# Designing a minibinder for a DUF982 protein

The target is a DUF982 domain-containing protein from Phyllobacteriaceae.

Target sequence: MSDKRFPIPVMVTIGETGQRAISTVWEAIECLRSYWPAKNGPSYRRALQACMDALDGWKPAHKARHAFISAAREAGIFLDTRLHH

Starting binder: MSRRERAIKEAREILKNPGIAKKKVEAAKEYLRKIRAGELTPSQLPYIARGIIRAAAKYRKAKRVLDNKKTPEAKLVKKRALKLRKIALEILLE

All structures and binding changes here are computed rather than measured, and reflect how a model judges each variant's interface.

## Helix 3 and the target's D56–W58 loop

With the starting binder as the parent sequence, what does L45K/R60Y do?

It comes out behind in the prediction. Both edits sit on binder helix 3. L45 rests against target R33, and lysine puts a like charge there, which probably repels it. Y60 keeps the contact with target W58 but loses arginine's hydrogen bond to the target D56 backbone. Neither edit is kept.

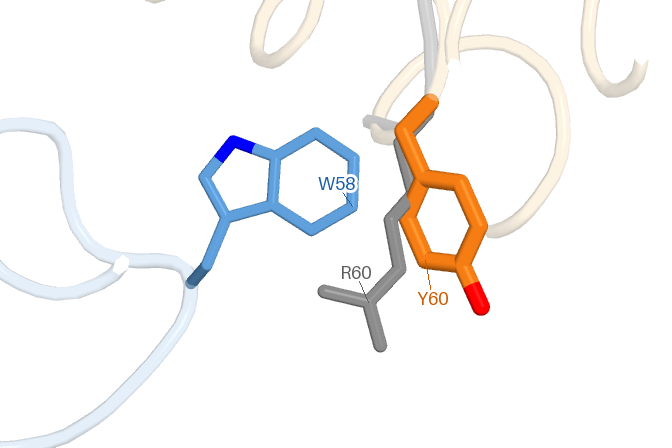
R60Y beside target W58, with the old side chain overlaid in gray, the new one in orange and the target residue in blue. Dashes in these pictures mark polar contacts in a single prediction; the text follows the consensus of the predictions, so the two can differ.

How does A57N/R60T fare?

The prediction puts it about level with the parent sequence, which stays. Binder N57 turns a simple contact with target D56 into a hydrogen bond, while T60 gives up the bond to that residue's backbone and still touches target W58. One polar interaction may offset the other.

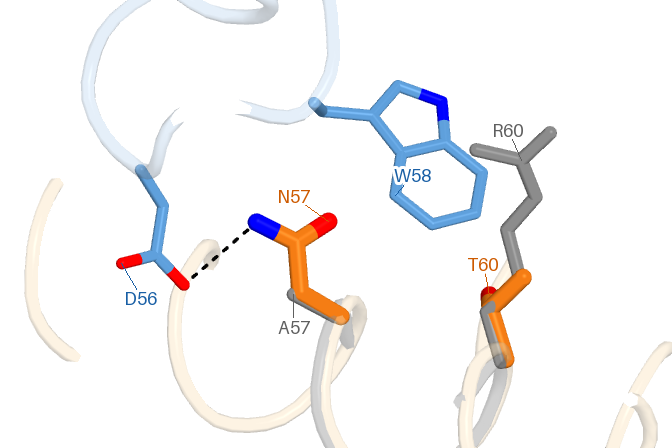
A57N/R60T with target D56 and W58.

## The surface around target W26, L48 and M52

What follows from Y47F/A49G/L89E?

This step falls behind and is dropped. On helix 4, binder L89 lies against target L48, Q49 and M52, whereas glutamate reaches only M52, plausibly because a charge suits this greasy patch poorly. On helix 3, F47 loses tyrosine's contact with target W26. Position 49 has no steady contact either way, though glycine may loosen the helix. The binder also shifts on the target.

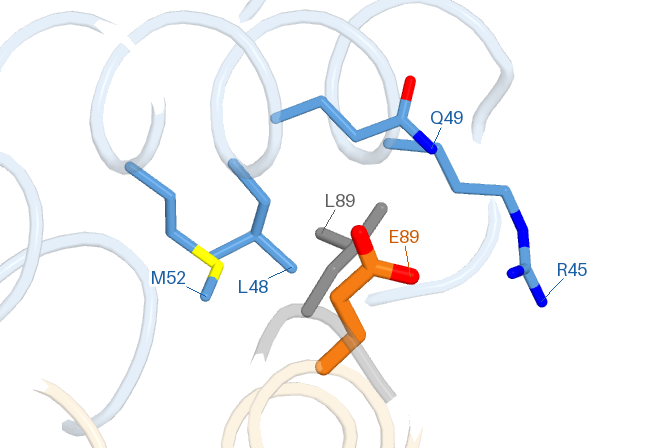
L89E with target R45, L48, Q49 and M52.

Where does P46Y/R50F/R85H land?

It lands far behind, and the model cannot place the binder reliably. In the parent sequence, P46 and R50 lean on target W26, and R85 on helix 4 forms salt bridges with target D53 and D56. Shorter and mostly neutral, histidine is unlikely to reproduce those bridges, but the other two rings could also be responsible.

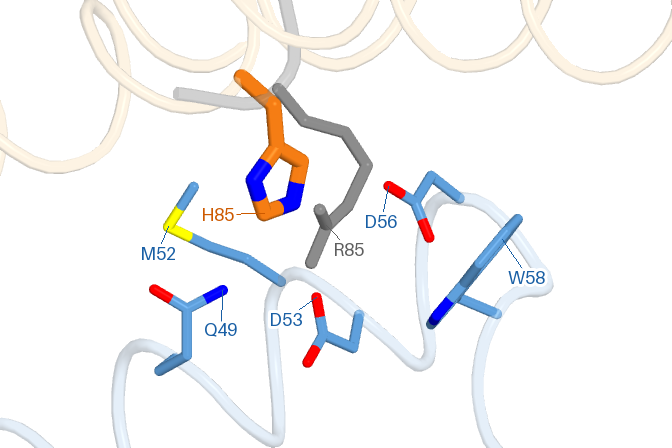
R85H with target Q49, M52, D53, D56 and W58.

What is the effect of A88E/L89F?

The pair comes out far behind in the prediction, with no dependable binding geometry. Binder A88 only grazes target M52, next to the patch that L89 covers. A charge beside that methionine, a bulky ring in place of leucine, or both may keep helix 4 from settling.

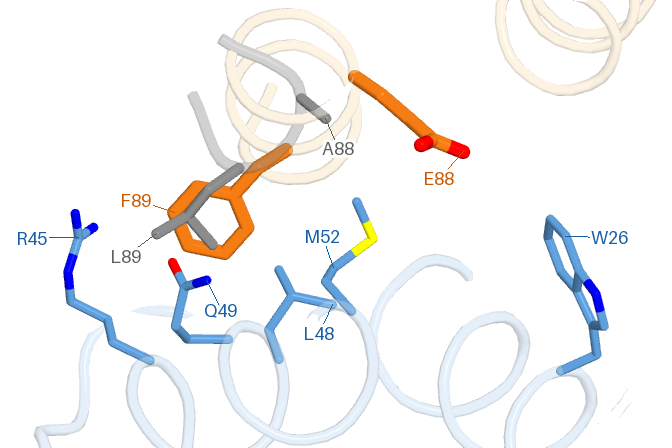
A88E/L89F with target W26, R45, L48, Q49 and M52.

How does I53E/L93N compare with the parent sequence?

It trails by a wide margin, and its placement is uncertain. Binder I53 sits against target M52, L55 and D56, and binder L93 against target L48. Both hydrophobic contacts become polar, and E53 would also bring a negative charge toward target D56.

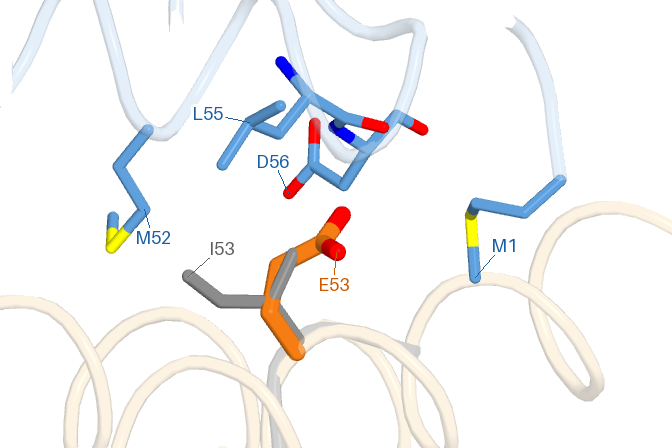
I53E overlaid on the earlier pose, with target M1, M52, L55 and D56.

What happens with R50E/E94Q?

The prediction places it behind. Binder E50 keeps arginine's contact with target W26 and adds M1, while position 94, in the terminal loop, just brushes target R33 before and after. The contacts do not explain the loss, although reversing a charge near an acidic surface may matter.

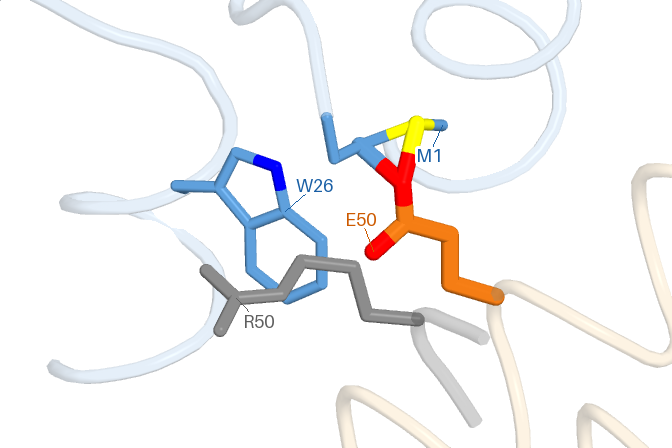
R50E with target M1 and W26.

What comes of the aromatic edits A57Y/R60Y/L92F?

Together they come out behind. Binder F92, on helix 4, keeps leucine's contacts with target I29, R33, L48 and M52. Y57 extends beyond target D56 to G57 and W58, while Y60 loses the backbone hydrogen bond to target D56. Binder R54 gains a salt bridge to that aspartate, but P42 and L45 let go of target R33, so the added bulk may unseat the start of helix 3.

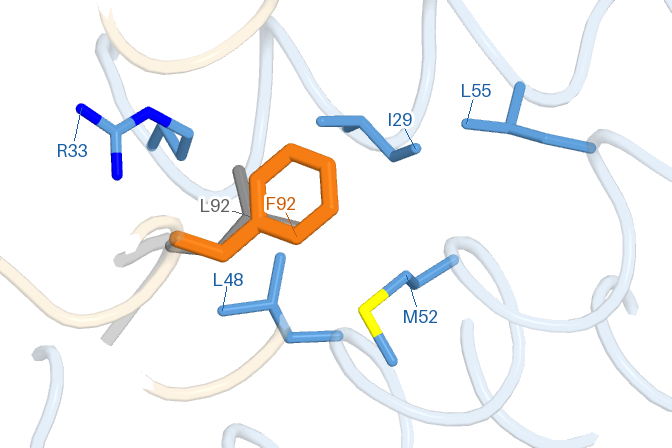
L92F with target I29, R33, L48, M52 and L55.

And what of R50F/L92W?

This step finishes far behind, without a trustworthy pose. Tryptophan may be too large for the space binder L92 fills between target I29, R33, L48 and M52. However, R50F, next to target W26, also appears in an earlier large loss, so neither edit can be singled out.

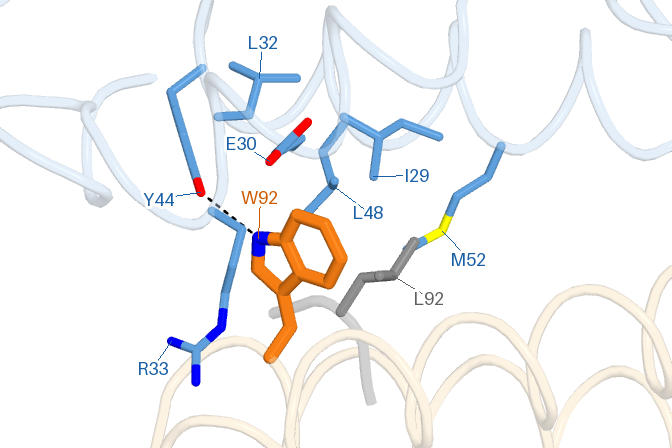
L92W with target I29, R33, L48, M52 and their neighbours.

How does the binder respond to I53N/A88L?

It drops behind in the prediction. Binder L88 makes fuller contact with target M52 than alanine does, but N53 loses target M52 and D56, keeping only L55. Binder L92 also leaves target L48. The new packing apparently fails to make up for what is lost.

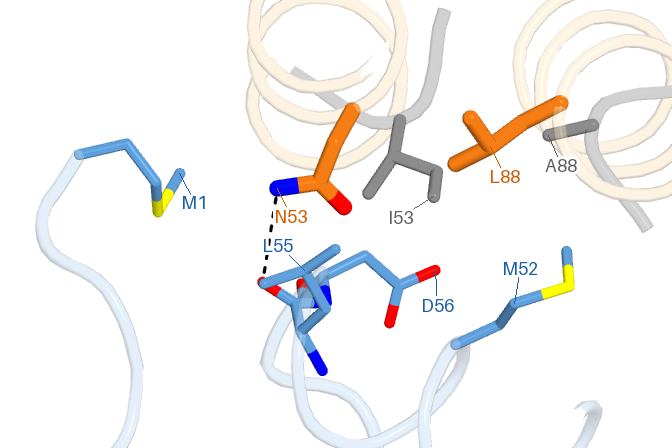
I53N/A88L with target M1, M52, L55 and D56.

## The end of helix 4 and target L48

What does L82Q/L93A change?

The variant comes out behind. Binder position 82 has no steady target contact with either side chain. A93 loses leucine's contact with target L48, and the hydrogen bond from the binder's P42 backbone to target R33 disappears. Alanine is probably too short here, though an indirect effect of Q82 is possible.

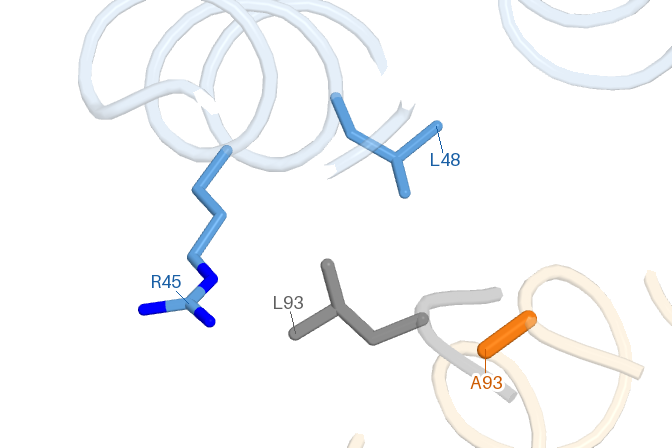
L93A with target R45 and L48.

Where does L45R/R54M/L93V stand?

It stands behind the parent sequence, and its pose is too uncertain to read. Binder R45 would face a like charge in target R33, M54 replaces an arginine that touches target M1, and V93 has less reach toward target L48. Any of these could contribute.

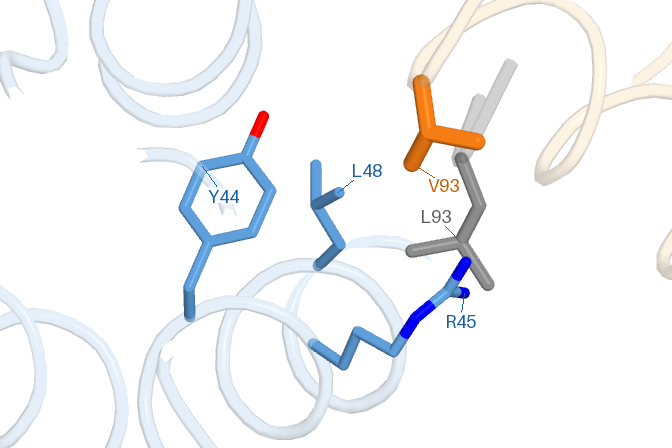
L93V with target Y44, R45 and L48.

## Around target D53, D56 and W58

What is the result of R60N/R85I/L93D?

It comes out far behind, and the model finds no convincing arrangement. The edits remove binder R60, which bonds to the target D56 backbone, and R85, which pairs with target D53 and D56. They also put an acid where L93 meets target L48, so both ends of the interface probably suffer.

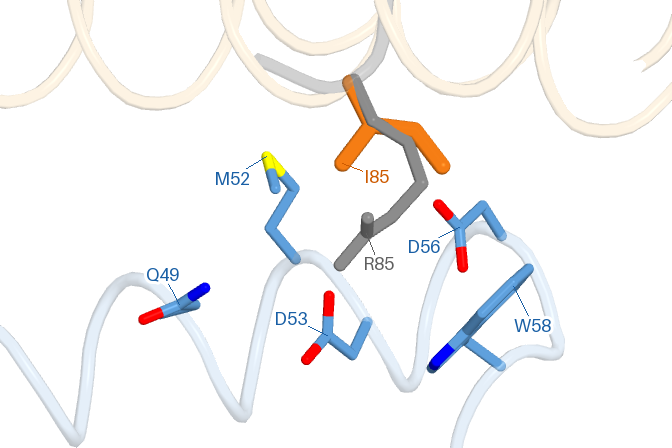
R85I overlaid on the earlier pose, with target Q49, M52, D53, D56 and W58.

How does L82A/R85Q perform?

The prediction leaves it behind, so the starting binder remains the parent sequence. Position 82 still makes no steady contact. Binder Q85 loses the salt bridges to target D53 and D56 and only skims Q49 and M52. The binder shifts, with its R60 now pairing with target D53, which suggests that R85 helps set the pose in this sequence.

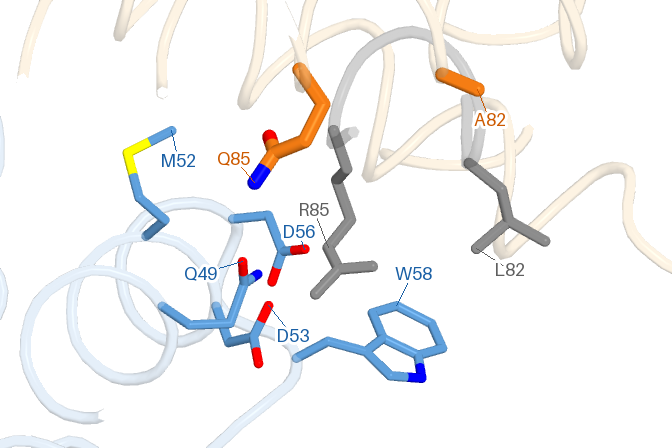
L82A/R85Q with target Q49, M52, D53, D56 and W58.

What does A57I/R60Y/A81V do?

It comes out ahead in the prediction and becomes the parent sequence. Binder I57 keeps alanine's contact with target D56 and adds W58, which V81 now also reaches from helix 4. Y60 loses arginine's hydrogen bond and hardly meets that tryptophan. Binder R50 moves off target W26, and both R50 and R54 form salt bridges with target D56. Branched hydrophobic side chains around the indole are a plausible cause, especially as R60Y features in two earlier losses, but no edit is tested alone.

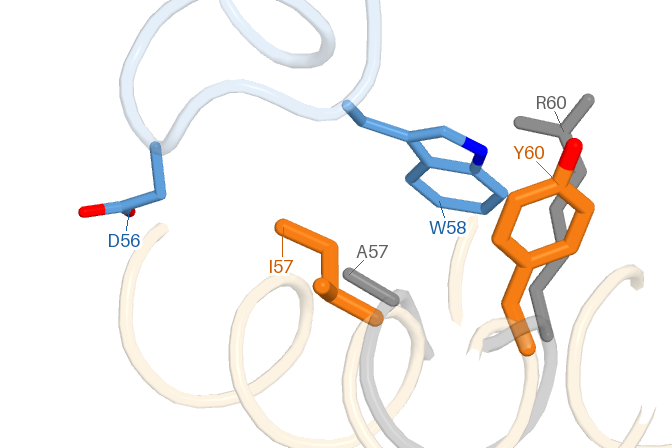
A57I/R60Y with target D56 and W58.

What happens when this parent sequence takes I53E/R85E?

It falls far behind, with no reliable placement, and the edits are discarded. In the parent sequence, I53 touches target M52 and W58, while R85 touches target Q49 and W58 and pairs with D53. The glutamates probably spoil that packing and repel the target's aspartates.

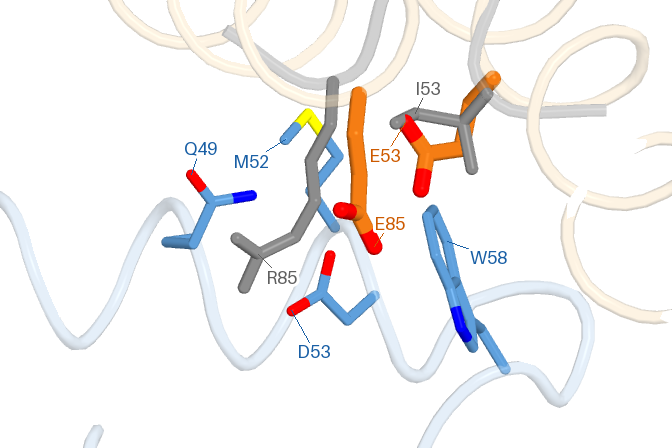
I53E/R85E overlaid on the earlier pose, with target Q49, M52, D53 and W58.

How does Y60M/R85Q turn out?

The prediction puts it ahead, making it the new parent sequence. Binder M60, like tyrosine, only grazes target W58. Q85 keeps the contacts with target Q49 and W58 and replaces the D53 salt bridge with a hydrogen bond. Binder R50 gains hydrogen bonding to target S2 and takes over target M52 from I53. R85Q is part of a loss in the starting binder, so it may suit only once I57 and V81 flank the tryptophan and other arginines pair with target D56. Its effect cannot be separated from that of Y60M.

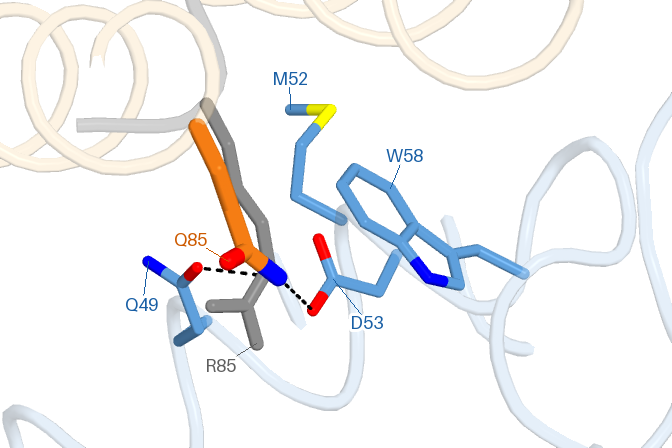
R85Q with target Q49, M52, D53 and W58.

What is the outcome of P46I/R50G?

This step comes out far behind, leaves the pose in doubt and is not kept. Glycine removes the binder side chain that bonds to target S2, lies along M52 and L55 and pairs with D56, and it may weaken helix 3. Isoleucine may also disturb the fit of binder position 46 against target W26 and R33.

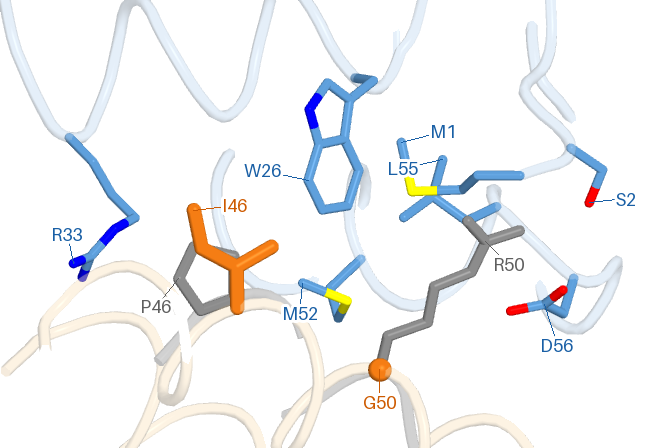
P46I/R50G overlaid on the earlier pose, with target residues including S2, W26, R33 and D56.

## The whole interface

The best design carries A57I/R60M/A81V/R85Q. It comes out far ahead of the start in the prediction, with a confidently modelled interface.

Final sequence: MSRRERAIKEAREILKNPGIAKKKVEAAKEYLRKIRAGELTPSQLPYIARGIIRAAIKYMKAKRVLDNKKTPEAKLVKKRVLKLQKIALEILLE

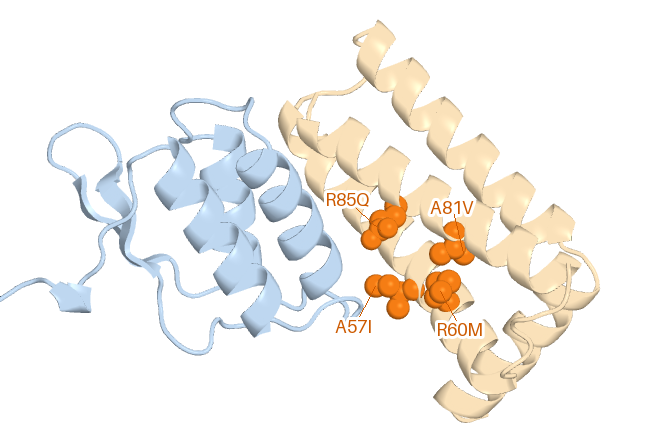
The final complex, with the target in pale blue, the binder in pale orange and the side chains of A57I/R60M/A81V/R85Q as orange spheres.

The predictions favor a binder whose helices 3 and 4 cover two hydrophobic areas. Branched aliphatic residues at binder positions 53, 57 and 81 surround target W58, and leucines at 89, 92 and 93 cover the surface around target L48. Binder P46 and Y47 meet target W26, while the backbones of P42 and L92 hold target R33.

For the target's acidic edge, the favored design has arginines at 50 and 54 pairing with target D56, and a long hydrogen-bond donor at 85 reaching target D53. Glutamine serves there once the W58 packing is in place, and position 60 then needs little contact.

Since every step combines edits, the cautions are inferences. The predictions disfavor acidic or small polar residues at binder positions 53, 89 and 93, a shorter side chain at 93, larger rings at 89 and 92, a positive charge at 45 beside target R33, negative charges facing target D53 and D56, and the loss of binder R50.